Scientist: How does a nanobody grip a site that mixes greasy side chains with charged ones, where burying the first risks stranding the second? The target is holo-[acyl-carrier-protein] synthase from Betaproteobacteria incertae sedis.

Target sequence: MIYGIGTDIVTISRIDKPLQRFGERFTARFLSAVERQSPPAQALQAAWVAKRFAAKEAFLKALGMGLAGPVRLVDLTICHDTAGRPYFEYTPSVAALLAERSIKTIHLSISDEQTLACAFVVMEC

Starting nanobody: QVQLVESGGGLVQPGRSLRLSCAASGYEIEFDSLAWYRQAPGKQRELVASINFLDDTYYADSVKGRFTISRDNGKNTVYLQMNSLKPEDTAVYYCNVGGGEYWGQGTQVTVSS

The predicted pose of the binder on its target:
Amino acid sequence: MIYGIGTDIVTISRIDKPLQRFGERFTARFLSAVERQSPPAQALQAAWVAKRFAAKEAFLKALGMGLAGPVRLVDLTICHDTAGRPYFEYTPSVAALLAERSIKTIHLSISDEQTLACAFVVMEC
Amino acid sequence: QVQLVESGGGLVQPGRSLRLSCAASGYEIEFDSLAWYRQAPGKQRELVASINFLDDTYYADSVKGRFTISRDNGKNTVYLQMNSLKPEDTAVYYCNVGGGEYWGQGTQVTVSS
Repeated sequence: MIYGIGTDIVTISRIDKPLQRFGERFTARFLSAVERQSPPAQALQAAWVAKRFAAKEAFLKALGMGLAGPVRLVDLTICHDTAGRPYFEYTPSVAALLAERSIKTIHLSISDEQTLACAFVVMEC
Repeated sequence: QVQLVESGGGLVQPGRSLRLSCAASGYEIEFDSLAWYRQAPGKQRELVASINFLDDTYYADSVKGRFTISRDNGKNTVYLQMNSLKPEDTAVYYCNVGGGEYWGQGTQVTVSS
């Protein structure tokens, strides 16, 4: 059974501008500590950051703003399996919130082009 | 260091409007997600509205079409315009910044005749 779905589309240049101006002060507001430890090469950073922002916003949309407790974007980490497929890891507090809502499986898909990053999240209960 | 000062609450009659403000100092709101929460007596705190740094907005179903969240980065301030107020909107309203890290003290909104 589907608990919720969420999508988000991010114009990469809207990430690139604050990234150039503020650097880590900007990304620390939504990237997890793990994500901030190993950023990609600078030329790839805007798309890389945009994809993670889109994924995390899609996660919040799938969870439902009217039903969610406070889920901080820094509590979510975008990981990849051996096939390169993205998935979420998250803090114990987020895990507890998901369990409270009987959410058992979370699917994540991310796409990007030169100008856009897009993410799609499906939560199953 | 970070201070959030909420204002604009009060006692109003049903159908009237209020505008809440939350001025931040020691924290730049420009690149953050900002939110208003409320808590009625005997109930859990609930998300009312949020706005991300790209100005995408989200509203609780109970307030959609009546409330509008906005911000002014130059004044470092987030707003909640509350129209067509109902008795069930009575609550303490809190602003929240820093991804849930910083909270204001709250401002009381009471809607009754």

Colleague: All structures and binding effects here come from prediction, not laboratory tests. Numbering runs sequentially along each chain, without an antibody scheme.

Scientist: Binder S50, in CDR2, has no stable target contact. Is S50I predicted to damage the interface?

Colleague: No, binding likely holds. Isoleucine rests against target M65, apparently adding little, so the starting design stays.

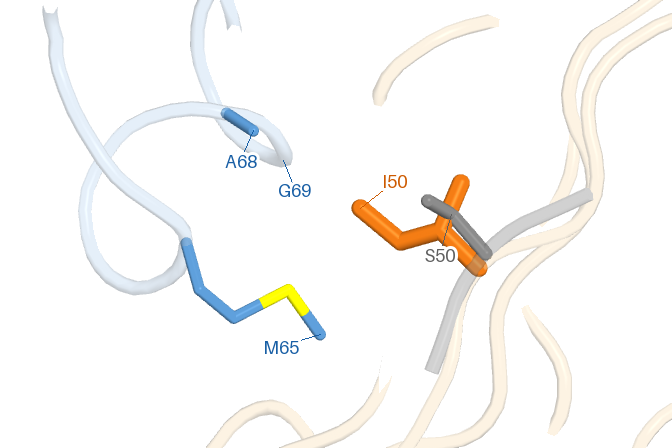
S50I near target M65, with the old side chain gray, the new one orange and target residues blue. Only one of the repeated predictions is pictured each time, with dashes for its possible hydrogen bonds; a bond that most other predictions lack is treated as absent in the text.

Scientist: Binder D32, in CDR1, grazes target R29, and binder F53, in CDR2, lies against target I15, F26 and F53. Does D32Y/F53L strengthen predicted binding?

Colleague: No, predicted binding weakens. The pose shifts, tyrosine finds no lasting partner, and leucine only skims the target. Poorer hydrophobic packing may contribute, but neither substitution is isolated.

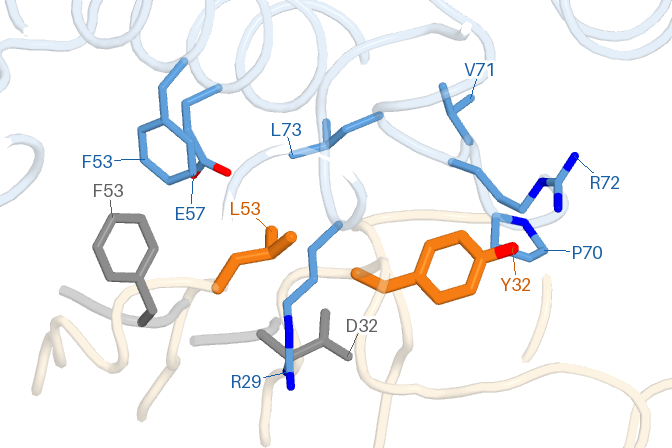
D32Y/F53L with target R29, F53 and R72.

Scientist: Binder Y27, in CDR1, brushes target R29. Would Y27T be expected to raise or lower binding?

Colleague: Raise it, most likely, making this the running best. Threonine also just brushes that arginine, but binder D32 now forms a salt bridge with it. Removing the ring perhaps lets the charges meet.

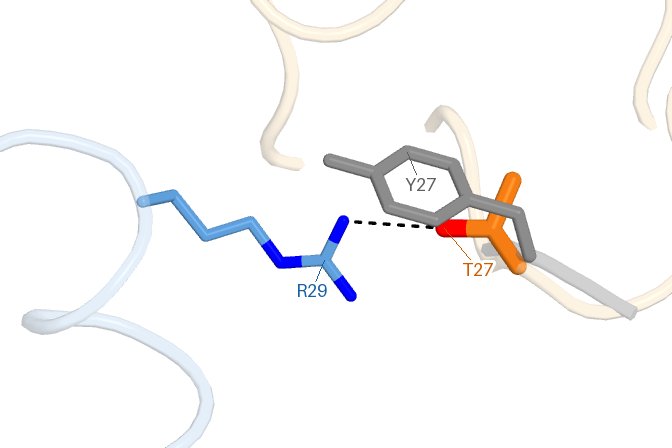
Y27T beside target R29.

Scientist: Binder Y58, in CDR2, leans on target M65. What is the predicted impact of Y58E?

Colleague: Computed binding is about unchanged, so Y58 stays. Glutamate keeps that packing and pairs with target K61, but exposed salt bridges often barely repay the water they displace.

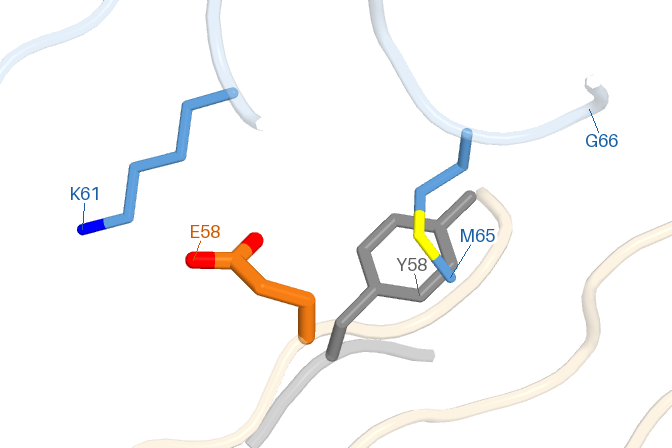
Y58E with target K61 and M65.

Scientist: Binder E28, in CDR1, pairs with target R25 and makes a backbone hydrogen bond to target R29. Binder G99, in CDR3, grazes target R72. Does E28D/G99Q reduce predicted affinity?

Colleague: No, predicted affinity increases, and both carry forward. Aspartate keeps the salt bridge but loses the hydrogen bond. Glutamine lies against target R72 and hydrogen-bonds to the backbone of target L73, a plausible but unisolated source of the gain.

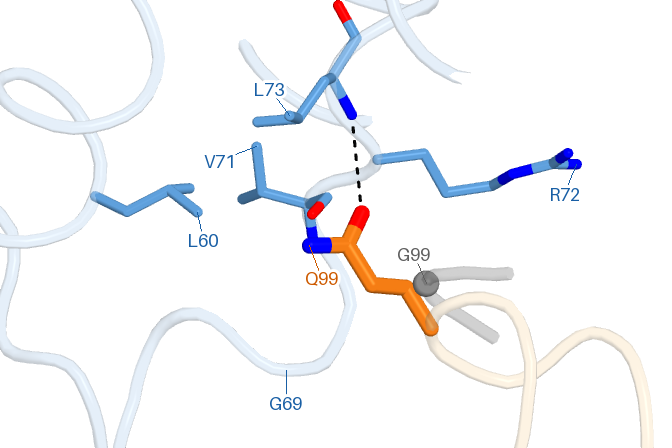
G99Q with target R72 and L73.

Scientist: Binder F53 sits against target I15, F26 and F53, and binder Y58 against target M65. Is F53A/Y58V expected to damage the interface?

Colleague: No, binding likely holds, though neither is kept. Alanine retains only target F53, and valine loses contact. The pose shifts, bringing binder L54 onto target I15 and binder E30 to target R25, which may compensate.

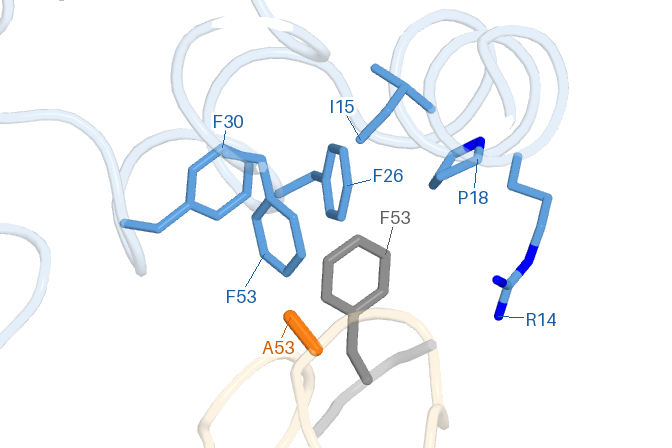
F53A with target I15, F26 and F53.

Scientist: Binder S33, in CDR1, has no consistent target partner. Does S33A strengthen predicted binding?

Colleague: No, predicted binding gets much weaker. Alanine grazes target L67, nearby contacts rearrange, and binder Y58 leaves target M65. That hardly explains so large a loss; perhaps the hydroxyl supports the loop's shape.

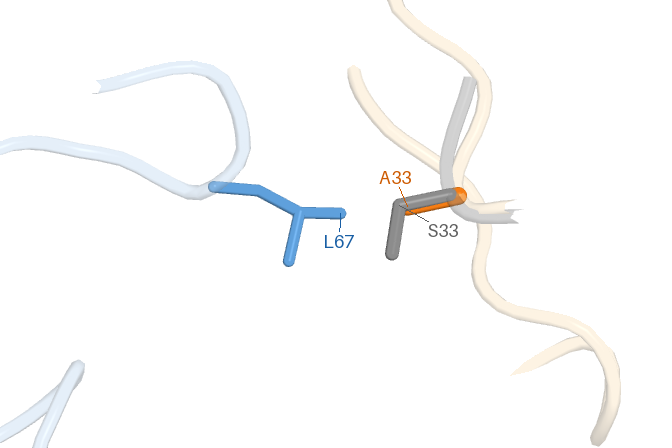
S33A beside target L67.

Scientist: Binder F31, in CDR1, contacts target F22, R25 and F26, while binder S50 skims target M65. Would F31I/S50Q be expected to raise or lower binding?

Colleague: Raise it greatly, most likely, giving a new running best. Isoleucine nestles against target F22, F26 and R29, while glutamine still just skims M65. Binder D28 gains packing on target F22, and binder E30 pairs with target R21. A smaller hydrophobe may seat CDR1 better, though the credit cannot be divided.

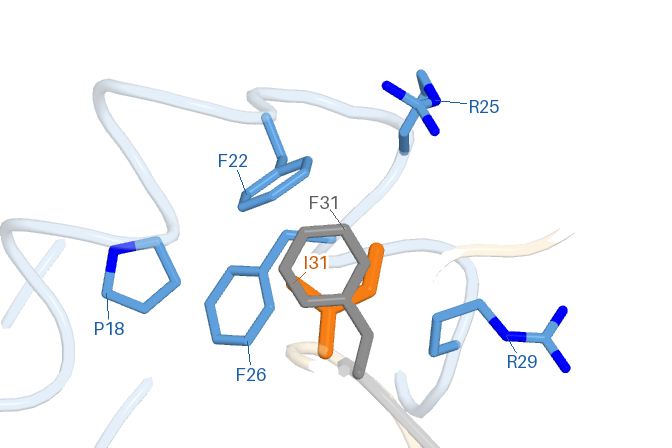
F31I with target F22, F26 and R29.

Scientist: Binder Y58 still rests on target M65. What is the predicted impact of Y58K?

Colleague: Computed binding strength decreases. Lysine merely grazes target G66, and binder N52 stops packing against target F53. Since valine also lost M65 in a tolerated variant, positive charge near target K61 may be the problem.

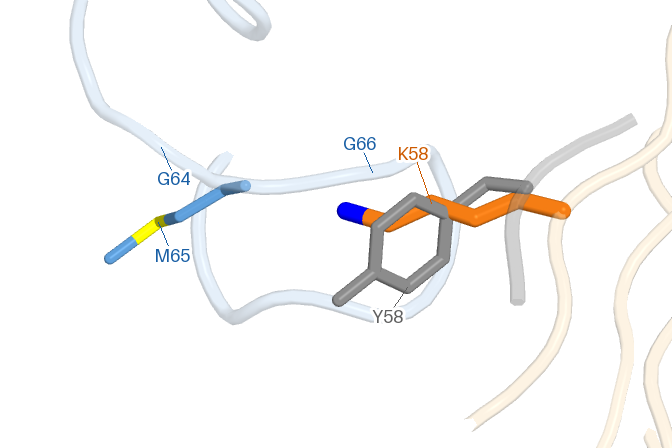
Y58K with target M65 and G66.

Scientist: Binder L54, in CDR2, contacts target V10, R14 and F53, with a backbone hydrogen bond to R14. Binder G98, in CDR3, brushes target R29 and R72. Does L54Q/G98W reduce predicted affinity?

Colleague: Yes, predicted affinity falls sharply. Glutamine loses target F53, tryptophan presses on target A28 and R29, and binder E101 loses its salt bridge to that arginine. Either polarity at 54 or bulk at 98 could be responsible.

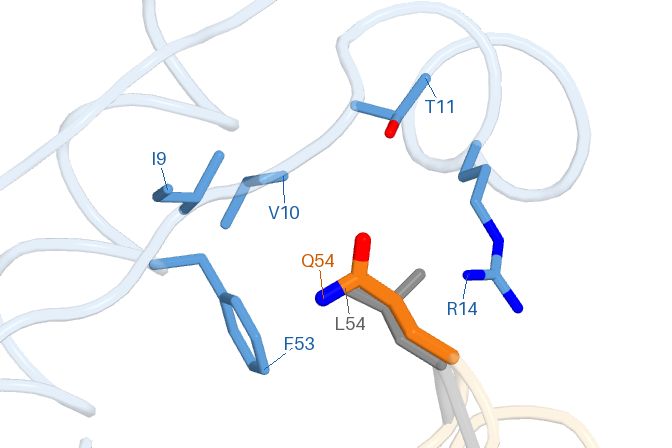
L54Q with target V10, R14 and F53.

Scientist: From those same residues and contacts, is L54M/G98A expected to damage the interface?

Colleague: Yes, binding likely suffers, though less. Methionine preserves leucine's contacts and alanine makes no stable ones, yet binder E101 again loses target R29. That suggests, without isolating it, that CDR3 needs glycine at 98.

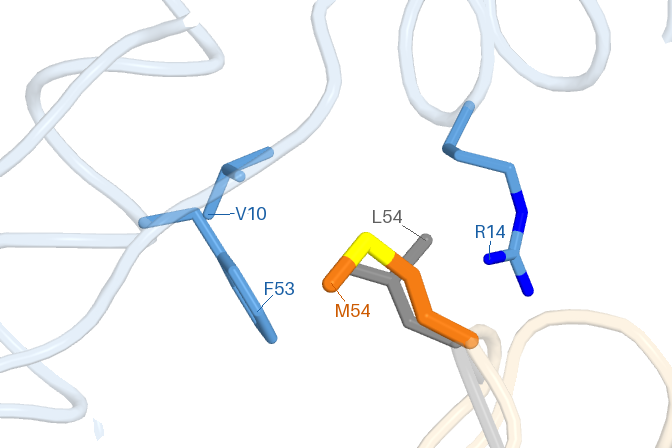
L54M with target V10, R14 and F53.

Scientist: In CDR2, binder D56 sits near the like-charged target D8, and binder Y58 on target M65. Does D56T/Y58W strengthen predicted binding?

Colleague: No, predicted binding stays about level, and neither is kept. Threonine removes the charge pairing without finding a partner, and tryptophan covers target M65 and G66. Neither change seems to matter much, unless they cancel.

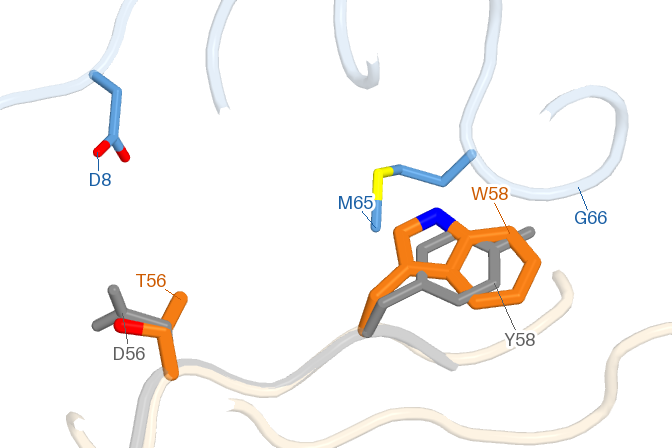
D56T/Y58W with target D8, M65 and G66.

Scientist: Binder Q99 lies against target R72 and hydrogen-bonds to the backbone of target L73. Would Q99N be expected to raise or lower binding?

Colleague: Raise it, most likely, so it joins the running best. Asparagine only lightly touches target L60 and P70 through L73. However, binder Y37 now meets target P70, and binder N52 and Y58 hydrogen-bond to target E57 and the M65 backbone, respectively. The shorter amide may let the wider interface settle.

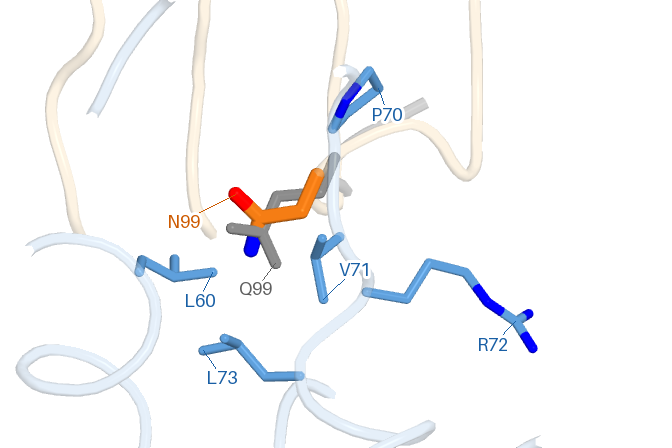
Q99N with target L60, P70, R72 and L73.

Scientist: Binder N52, in CDR2, contacts target F53 and hydrogen-bonds to target E57, while binder N99 makes those light contacts. What is the predicted impact of N52D/N99T?

Colleague: Computed binding strength drops steeply. Aspartate puts a negative charge beside target E57, a plausible repulsion. Threonine could also contribute: it moves onto target L67, and the new contacts of binder Y37 and the Y58 hydrogen bond disappear.

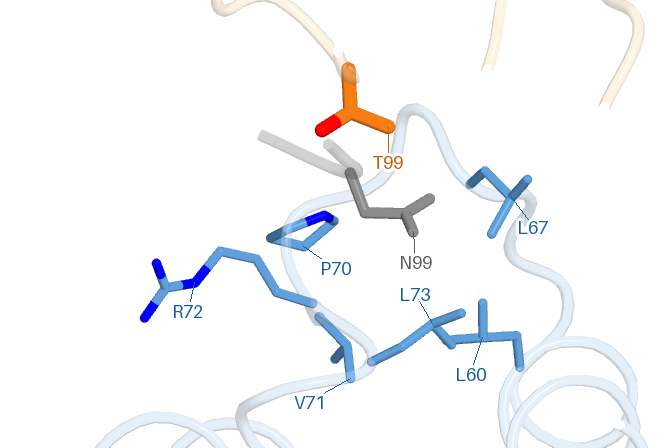
N99T with target L67, P70 and R72.

Scientist: Binder Q50 grazes target M65, and binder E101, in CDR3, pairs with target R29. Does Q50A/E101F reduce predicted affinity?

Colleague: Yes, predicted affinity falls greatly. Alanine brushes target L67, phenylalanine lies on target R72, and binder Y58 loses its hydrogen bond. The ring probably cannot replace the salt bridge, though either substitution may matter.

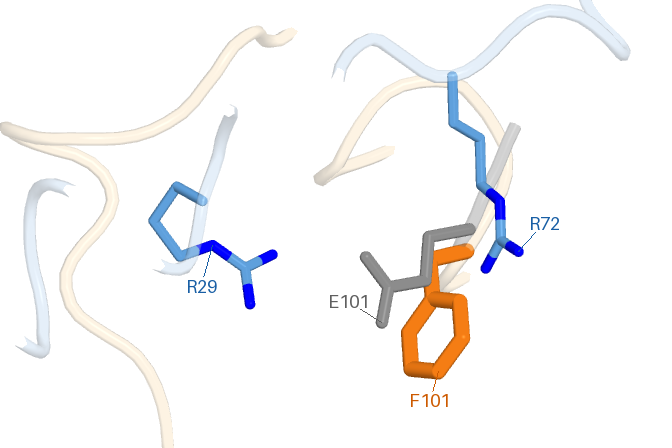
E101F with target R29 and R72.

Scientist: Binder I31 contacts target F22, F26 and R29, and binder F53 contacts target I15, F26 and F53. Is I31W/F53Y expected to damage the interface?

Colleague: Yes, binding likely suffers badly. The pose shifts, tryptophan occupies the patch binder F53 held, and tyrosine hydrogen-bonds to target D8. Binder D28 and E30 lose their salt bridges, suggesting that the added bulk pulls CDR1 out of register.

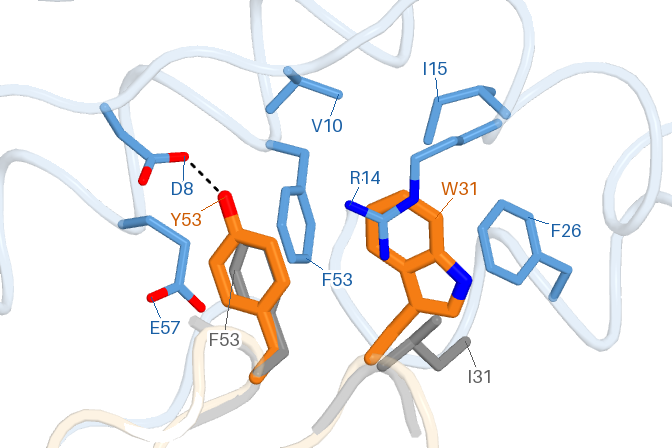
I31W/F53Y with target D8, I15, F26 and F53, the old binder overlaid on the new pose.

Scientist: Which design is best overall?

Colleague: The one carrying Y27T/E28D/F31I/S50Q/G99N relative to the start. Its predicted binding is far better, with a confidently modelled interface.

Final sequence: QVQLVESGGGLVQPGRSLRLSCAASGTDIEIDSLAWYRQAPGKQRELVAQINFLDDTYYADSVKGRFTISRDNGKNTVYLQMNSLKPEDTAVYYCNVGNGEYWGQGTQVTVSS

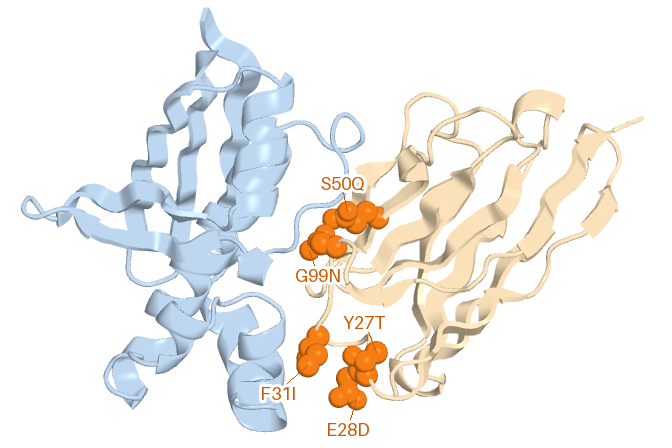
The final complex, target pale blue and binder pale orange, with side chains changed from the start as orange spheres.

Scientist: So what does this target want from a binder?

Colleague: The predictions favor a hydrophobic center with an acidic rim. Binder I31, F53 and L54 cover target V10, I15, F22, F26 and F53, although the ring at binder 53 is dispensable in one shifted pose. Binder D28, E30, D32 and E101 pair with target R21, R25 and R29. The models also favor threonine at binder 27, serine at 33, glycine at 98, and short neutral amides at 52 and 99. Position 58 tolerates variety, but avoid lysine there. On the less certain evidence of paired substitutions, also avoid tryptophan at 31, an acid facing target E57, and anything that separates binder E101 from target R29.